# Reshaping an antibody Fv against a Corynebacterium phosphopantetheine-binding protein

A phenylalanine set among charged helical residues was the most distinctive feature of this site on a phosphopantetheine-binding protein from Corynebacterium. The binder was an antibody Fv. All structures and binding effects described here came from computation, not experiment.

Target sequence: MTAQRDRVAEFVCEILYIDDEDLIDGDDTDLREFGLDSVRFMMLLDALELTGEEGVVQRIFAVPTIRTLVEETCRR

Starting Fv: VH: QVQLQQSRAELARPGASVKMSCKASGYISKYDRFQWVKQRPGQALEWIGYIYPDDGSTKNNQKFKDKATLTADKSSSTAYMQLSSLTSDDSAVYYCARRSPLSDYWGQGTTLTVSS VL: DIVLTQSPAILSVTPGDSVSLSCRASQSVMQVLHWYQQRSHESPRLLITYTILRFSGIPSRFSGNGSGTDFTLNINSVETEDFGMYFCQQSFHYPVTFGGGTKLEIK

Co-folded model of the target and the binder:
Amino acid sequence: MTAQRDRVAEFVCEILYIDDEDLIDGDDTDLREFGLDSVRFMMLLDALELTGEEGVVQRIFAVPTIRTLVEETCRR
Amino acid sequence: QVQLQQSRAELARPGASVKMSCKASGYISKYDRFQWVKQRPGQALEWIGYIYPDDGSTKNNQKFKDKATLTADKSSSTAYMQLSSLTSDDSAVYYCARRSPLSDYWGQGTTLTVSS
Amino acid sequence: DIVLTQSPAILSVTPGDSVSLSCRASQSVMQVLHWYQQRSHESPRLLITYTILRFSGIPSRFSGNGSGTDFTLNINSVETEDFGMYFCQQSFHYPVTFGGGTKLEIK
């Protein structure tokens, strides 16, 4: 869990060009506030190996946070 | 800047095994992965798989599961690929690559020639 | 496995021409489609990633469009250094797969 959270956070910060300090609500920070468009959303899912199942994509799209990304990486 | 240096060209006999390497220089995140790609002239490029050097975990194309074995040494930032039970179909250029959302680095390729 | 079909196999053009290269996927890969250039005896070079994003250092004459199953790489005003192989790659479905390539050659 902690190792997966750190991996998720690194990719989020890299793709959105932000630092941990920008995550005001921690893992519940709404990533759309940092320019998460459809292309960057797919970049993030691809980096985290969360592609290939549209149900996973839809669940993350609904609540695009680090917490949701971590939950989906762990569900596999 | 990251550079990927691959091992020298290999000449092998059918039935033998070879092990090639891919050494990263420069900064590599422990969450990055090394990918391996096969290229034969006149055929599509083929993805072999990738390895996370931090914990050694892999994801493999099923087509290559019994052919290619991926390992890594995280202290030297080096990935390895061993090809076993060589046949002429294994003659190709093999690339290692590191791809992340904002980066794309490729080694220079290692040519394997399998001849009787 | 997702099949990526590139067309045409060979494009013969004169420098200054504008061209479009096609990549068609056997099922949707959404936007996770990338374009590479490979010159003779060189490693592949990423041009366009995630359908539309021009990679760092790539000239603006290269652009991409499409989604789902149909994708296009555009090269406006081909320059002499642009001749070589172009291939698409998808990473939405595993295993990662590549198209067979389009050779861009001088007429």

That phenylalanine, Phe11, shared a helix with Arg7, Glu10 and Glu14, while another stretch of helix presented Val39, Met42, Met43 and Asp46. Binder residues carry a VH or VL label and are numbered sequentially along each chain; unlabelled residues are the target's. Each design was built on and compared with the working design, the best one so far.

## 1. VH S103N

VH Ser103, in CDR-H3, had no steady contact with the target. Swapping it for asparagine left predicted binding about the same. The amide found no partner either, and the starting Fv remained the working design.

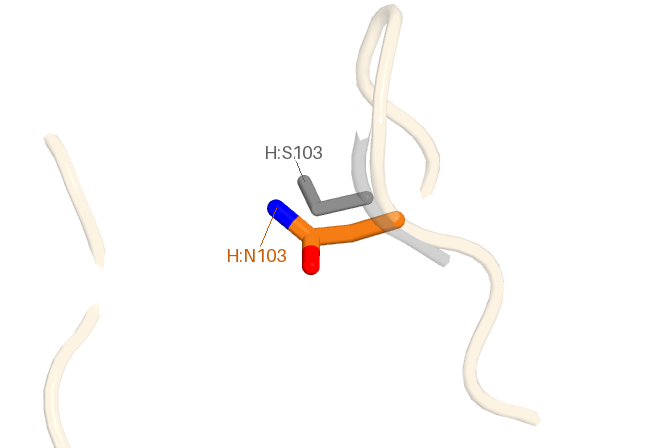
VH S103N, with the old side chain gray and the new one orange; target residues, blue in these close-ups, were too distant to draw. These views use one predicted model apiece and draw its polar contacts as dashes; the text goes by what most predictions agree on, which may be fewer bonds.

## 2. VL Y50L and S91H

VL Tyr50, in CDR-L2, lay against Val39, Met42, Met43 and Asp46. Both it and VL Ser91, in CDR-L3, hydrogen-bonded to Asp46. Predicted binding was far weaker with the swaps, and they were dropped. The complex could not be placed reliably. Losing both hydroxyls that served Asp46 was a plausible cause.

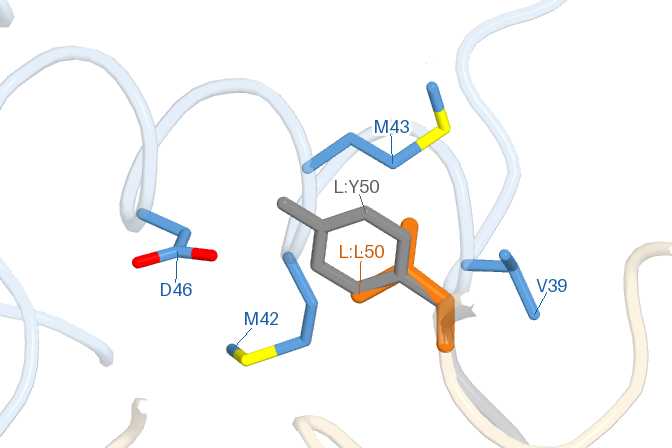
VL Y50L laid onto the earlier pose, with Val39, Met42, Met43 and Asp46.

## 3. VH P101Y and VL L53M

VH Pro101, in CDR-H3, touched Phe11, Ile15 and Ala47, while VL Leu53, in CDR-L2, touched Val39 and Met43. The pair scored about level with the working design and was not kept. The methionine retained the leucine's partners. The tyrosine gave up Ala47 but hydrogen-bonded to Glu14, as VH Leu102 lost its packing there, so gains and losses may have cancelled.

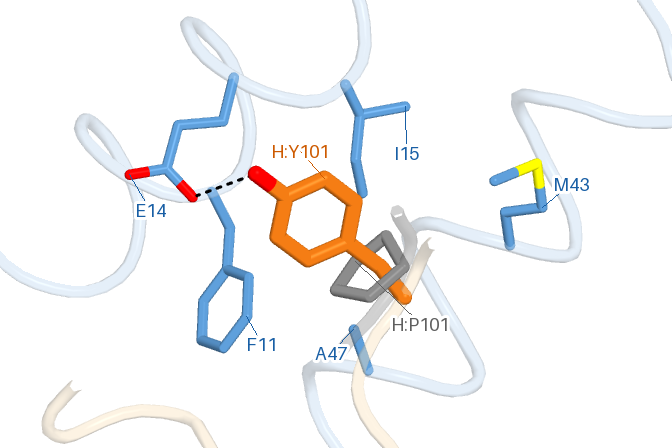
VH P101Y with Phe11, Glu14, Ile15, Met43 and Ala47.

## 4. VH K59W

VH Lys59, in CDR-H2, only grazed Glu49. Tryptophan made no real difference to the prediction and was set aside. Its ring found no lasting contact, and VH Tyr50 stopped packing against Glu49, apparently at little cost.

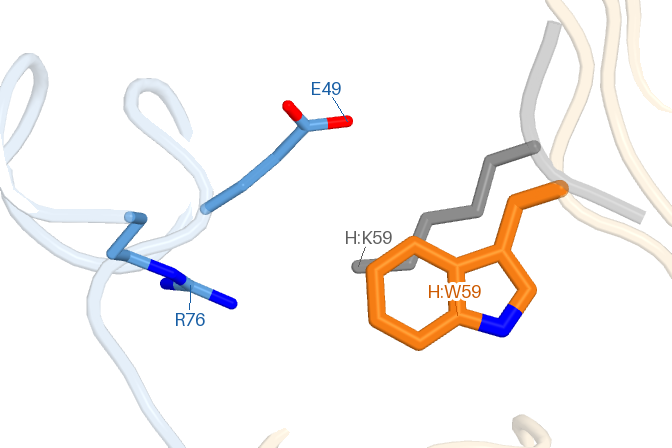
VH K59W near Glu49 and Arg76.

## 5. VL Y50F

This swap removed only the hydroxyl through which VL Tyr50 bonded to Asp46, leaving the ring that lay against Val39, Met42 and Met43. It was predicted to diminish binding, so tyrosine stayed. No trustworthy pose emerged, but so small a change suggested that the hydrogen bond mattered.

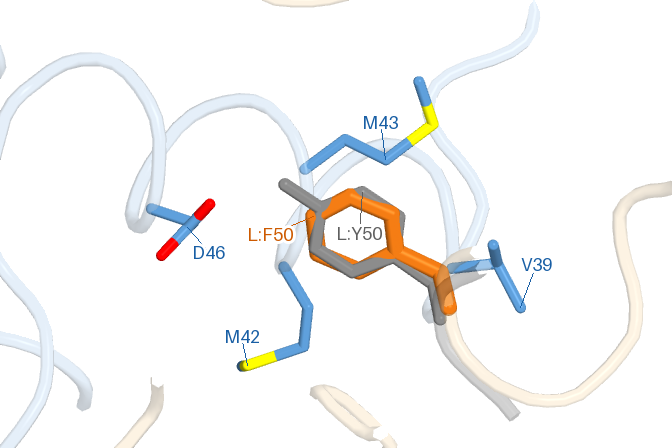
VL Y50F with Val39, Met42, Met43 and Asp46.

## 6. VH Y52N and VL Y50V

VH Tyr52, in CDR-H2, hydrogen-bonded to Arg7 and Glu49, and VL Tyr50 spanned the surface from Val39 to Asp46. The design came out far behind in the prediction and was discarded. Its pose was too uncertain to read. Valine could supply neither ring nor hydroxyl, though the VH swap may have shared the blame.

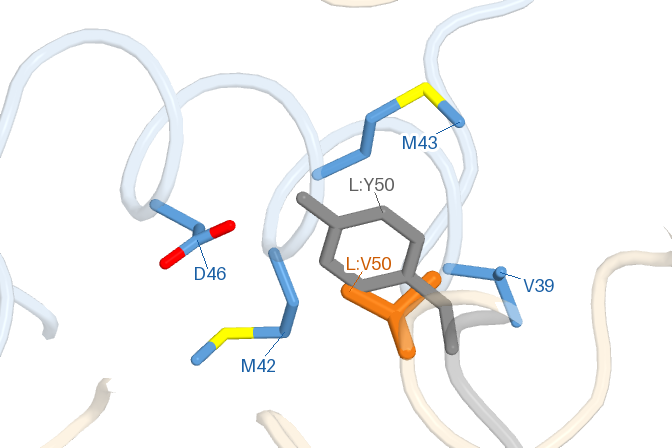
VL Y50V with Val39, Met42, Met43 and Asp46.

## 7. VH Y31I

VH Tyr31, in CDR-H1, rested on Arg7 and Glu10. Predicted binding was stronger with isoleucine, and this became the working design.

VH Ile31 packed against Glu10, Phe11 and Glu14. VH Lys30 now touched Asp6 and bonded to Arg7 through its backbone, and VH Arg33 reached the backbone of Ala47. The compact hydrophobic side chain probably let the loop settle against the helix, outweighing the hydrogen bonds lost by VH Ser29 and VH Tyr52.

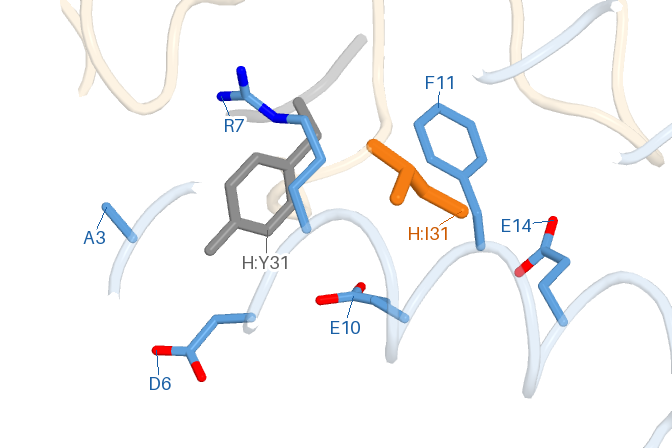
VH Y31I with Arg7, Glu10, Phe11 and Glu14.

## 8. VH S57D

VH Ser57, in CDR-H2, just brushed Arg7. With aspartate, predicted binding was essentially unchanged, and serine was retained. Despite its complementary charge, the new side chain also stayed at the fringe of Arg7.

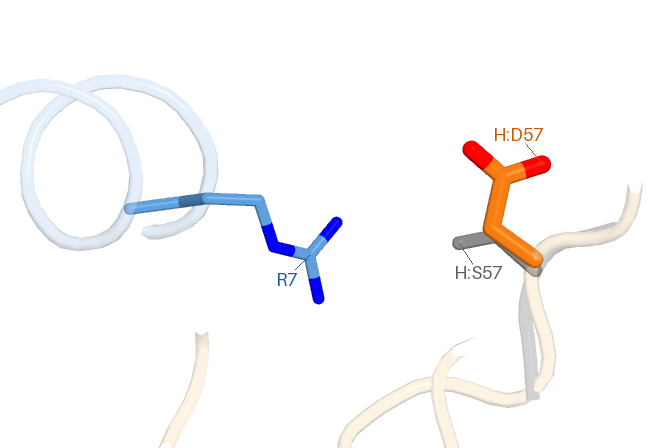
VH S57D near Arg7.

## 9. VH P101F

VH Pro101 now sat on Phe11 and Ile15. The phenylalanine version was expected to be a weaker binder and went no further. Its ring met Glu14, Ile15 and Met43 but left Phe11, and the links from VH Arg33 to Ala47, VH Asp54 to Arg7 and VH Leu102 to Glu14 disappeared. Tyrosine, in a different background, had kept Phe11 and bonded to Glu14, which may explain why that ring was tolerated.

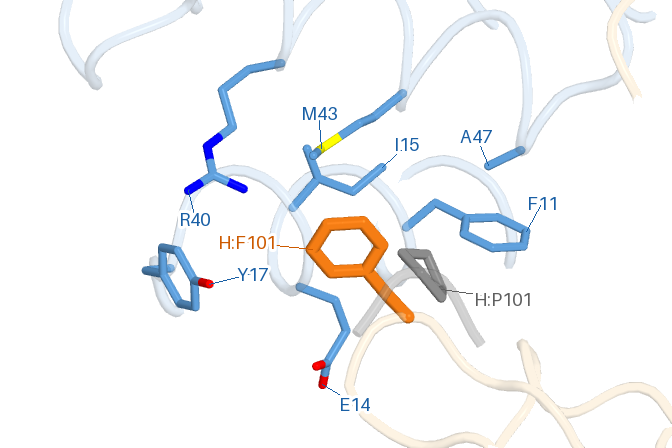
VH P101F with Phe11, Glu14, Ile15 and Met43.

## 10. VH D32G and S57D

VH Asp32, in CDR-H1, made no steady target contact, and VH Ser57 was at the edge of Arg7. Together the swaps scored below the working design and were rejected. VH Asp57 formed a salt bridge with Arg7, but VH Asp54 lost its own, and VH Lys30 let go of Asp6 and Arg7. Since VH S57D alone had been neutral, glycine may have loosened CDR-H1.

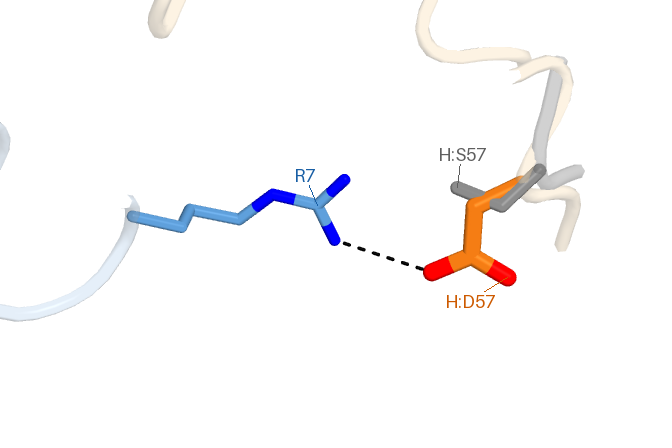
VH S57D beside Arg7.

## 11. VH S100T and VL S91T

VH Ser100, in CDR-H3, had only slight contact with Glu14, while VL Ser91 hydrogen-bonded to Asp46. The threonines were predicted to boost binding, and both entered the working design.

VL Thr91 preserved the Asp46 bond, while VH Thr100 and the backbone of VH Leu102 both gained bonds to Glu14. Threonine's branching may have steadied the hydroxyls, although neither swap was tried alone.

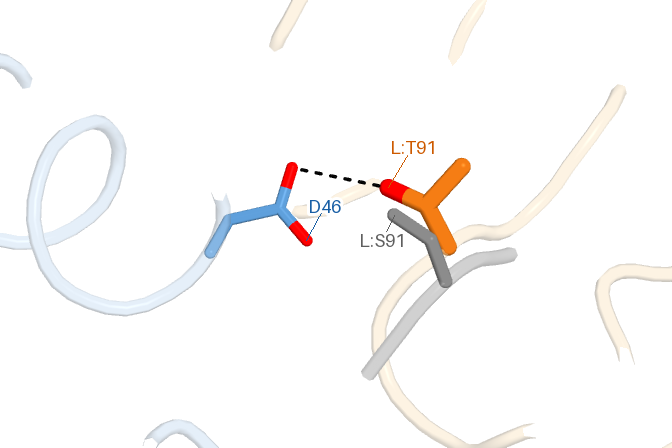
VL S91T with Asp46.

## 12. VH S29Y and I31E

In CDR-H1, VH Ser29 skimmed Glu10, and VH Ile31 covered Glu10, Phe11 and Glu14. This design scored far below the working design, which stood. VH Tyr29 hydrogen-bonded to Glu10, but VH Glu31 put a negative charge close to that same carboxylate. Repulsion and lost hydrophobic packing probably explained why the VH Lys30 contacts and the bond from VH Arg33 to Ala47 vanished.

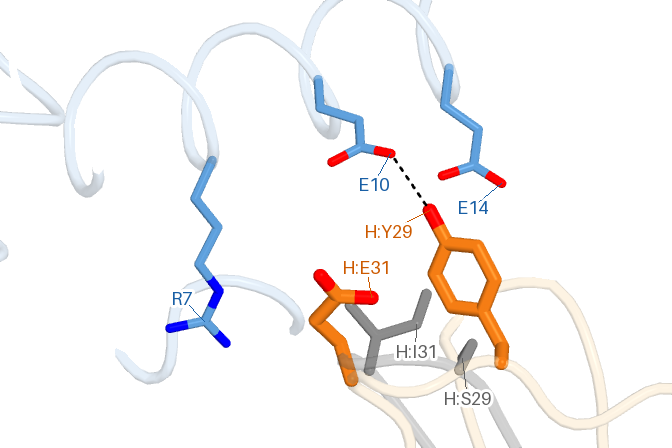
VH I31E and S29Y with Arg7, Glu10 and Glu14, the old binder laid onto the new pose.

## 13. VH D104E and VL Q31I

Neither VH Asp104, in CDR-H3, nor VL Gln31, in CDR-L1, had a steady target partner. The variant came out ahead in the prediction and took over as the working design.

VL Ile31 packed onto Val39 and Met42, and VL Ile52 regained Val39, though VL Val32 left Met42. VH Glu104 still had no partner. Better coverage of the hydrophobic patch was the likelier explanation, but the swaps were not separated.

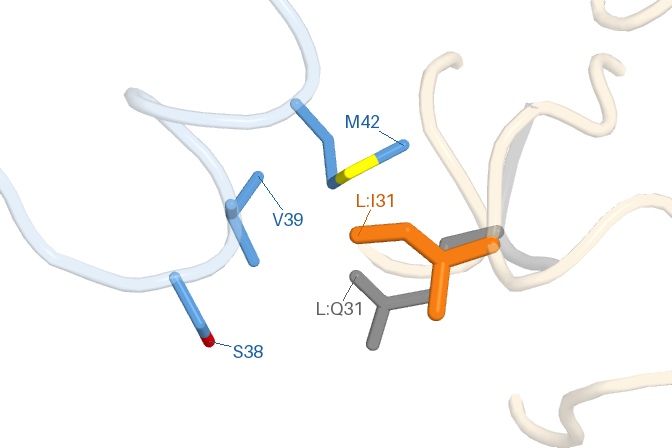
VL Q31I with Ser38, Val39 and Met42.

## 14. VH I31Y and T58S

VH Ile31 lay on Glu10, Phe11 and Glu14, whereas VH Thr58, in CDR-H2, had no lasting contact. The result was expected to be a much weaker binder and was not adopted. The restored tyrosine packed on Arg7, Glu10 and Phe11 and bonded to the Arg7 backbone, while VH Ser58 found no partner. VH Lys30 lost Asp6 and Arg7, and VH Arg33 lost Ala47, suggesting that the ring displaced the loop.

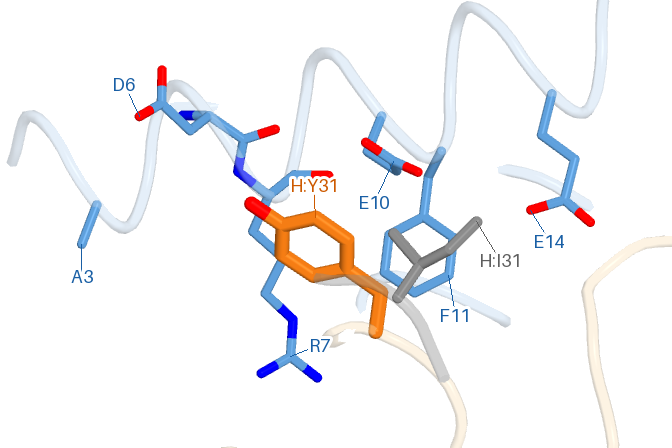
VH I31Y with Asp6, Arg7, Glu10, Phe11 and Glu14.

## 15. VH I31Y and VL L53I

Here the swap of VH Ile31, on the Phe11 helix, accompanied one at VL Leu53, which touched Val39. Predicted binding was much weaker, and both were dropped. VL Ile53 kept Val39, but the tyrosine shifted from Glu14 toward Arg7 and the same VH Lys30 and VH Arg33 contacts disappeared, making it the likelier cause.

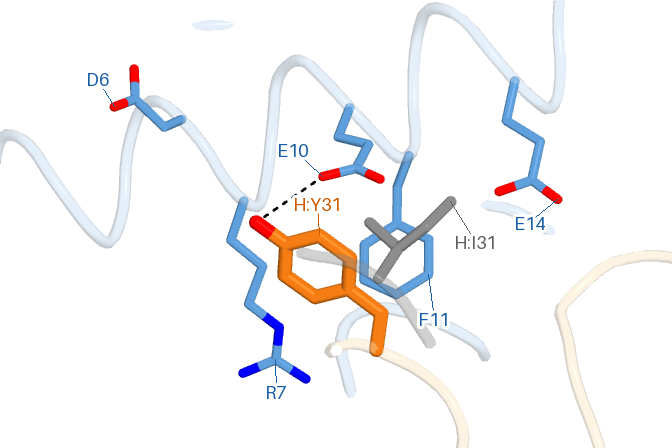
VH I31Y with Arg7, Glu10, Phe11 and Glu14.

## 16. VH I31Y and S103N

VH Ile31 was again taken from its place beside Phe11, along with VH Ser103, which by now grazed Glu14. The combination fell far behind in the prediction and was abandoned. The asparagine made no steady contact, and the tyrosine brought the same CDR-H1 losses, although VH Tyr52 recovered its hydrogen bonds. Recurring with different companion swaps, this pattern pointed to the tyrosine.

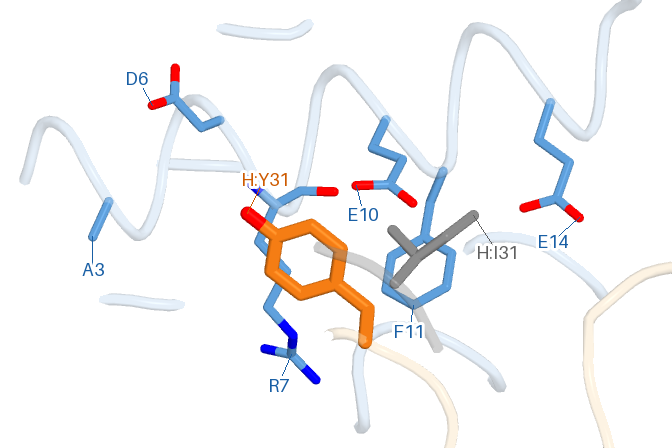
VH I31Y with Ala3, Asp6, Arg7, Glu10, Phe11 and Glu14.

## 17. VH R33L

VH Arg33, in CDR-H1, formed a salt bridge with Glu49 and a hydrogen bond to the Ala47 backbone. Leucine was predicted to diminish binding, so arginine stayed. Shorter and uncharged, it held neither partner. The bonds from VL Tyr94 to Glu49 and VH Asp54 to Arg7 also went, suggesting that arginine supported a wider polar network.

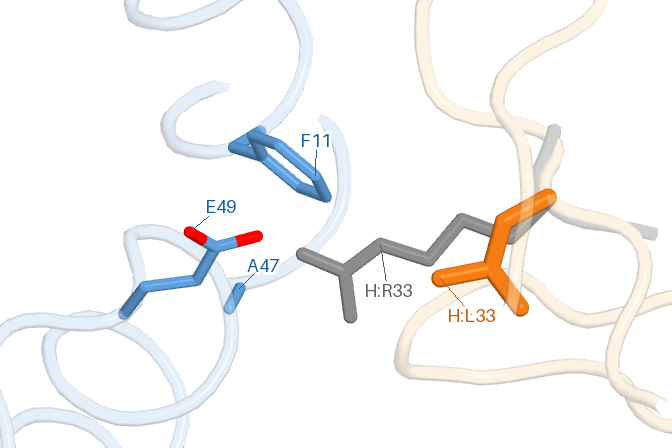
VH R33L with Phe11, Ala47 and Glu49.

## 18. VH Y52W

VH Tyr52 was now packed against Arg7 and Phe11. The tryptophan variant scored below the working design and was not kept. It touched the same residues, but VH Arg33 lost both Ala47 and Glu49, and VH Lys30 lost Asp6. The larger ring probably crowded its neighbours, a cost that added packing on Met42 and Met43 elsewhere did not repay.

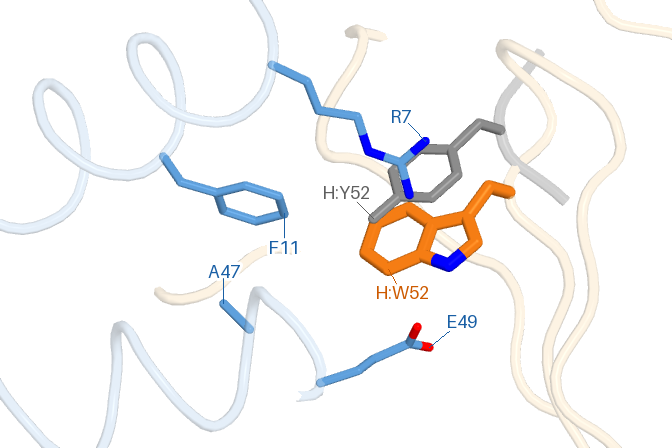
VH Y52W with Arg7, Phe11, Ala47 and Glu49.

## The final Fv

Design 13 was the best overall, carrying VH Y31I, S100T and D104E with VL Q31I and S91T. Its predicted binding was far stronger than that of the starting Fv, and its interface was modelled with confidence.

Final Fv: VH: QVQLQQSRAELARPGASVKMSCKASGYISKIDRFQWVKQRPGQALEWIGYIYPDDGSTKNNQKFKDKATLTADKSSSTAYMQLSSLTSDDSAVYYCARRTPLSEYWGQGTTLTVSS VL: DIVLTQSPAILSVTPGDSVSLSCRASQSVMIVLHWYQQRSHESPRLLITYTILRFSGIPSRFSGNGSGTDFTLNINSVETEDFGMYFCQQTFHYPVTFGGGTKLEIK

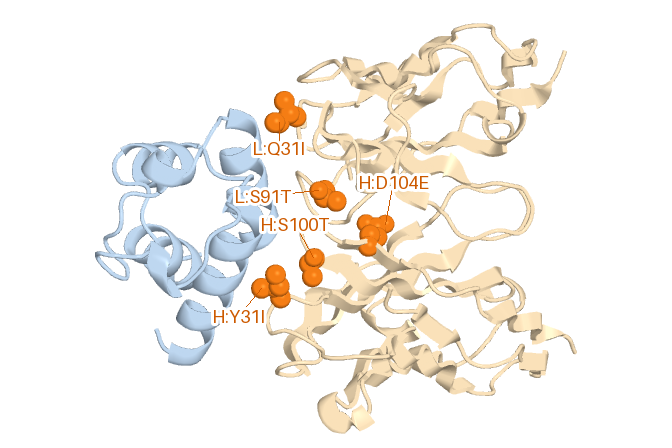
The whole final complex, with the target pale blue, the binder pale orange and side chains that differ from the start as orange spheres.

## What this target wanted

Around Phe11, the predictions favored a compact hydrophobe at VH 31, with VH Pro101 and VH Tyr52 alongside. Val39 and Met42 suited aliphatic cover, including isoleucine at VL 31.

The surrounding charges called for polar partners. Hydroxyls from VL Tyr50 and VL Thr91 served Asp46, and VH Thr100 served Glu14. VH Arg33 held Glu49, joined by VH Tyr50, VH Lys59 and VL Tyr94, while VH Asp54 and VH Asp55 paired with Arg7.

The predictions argued against tyrosine or an acid at VH 31, phenylalanine at VH 101, tryptophan at VH 52, and removing the VL Tyr50 hydroxyl or the VH Arg33 charge. Glycine at VH 32 was also suspect. Lone swaps at VH 57, 59 and 103 changed little, and new contacts tended to help only when CDR-H1 kept its hold on the target.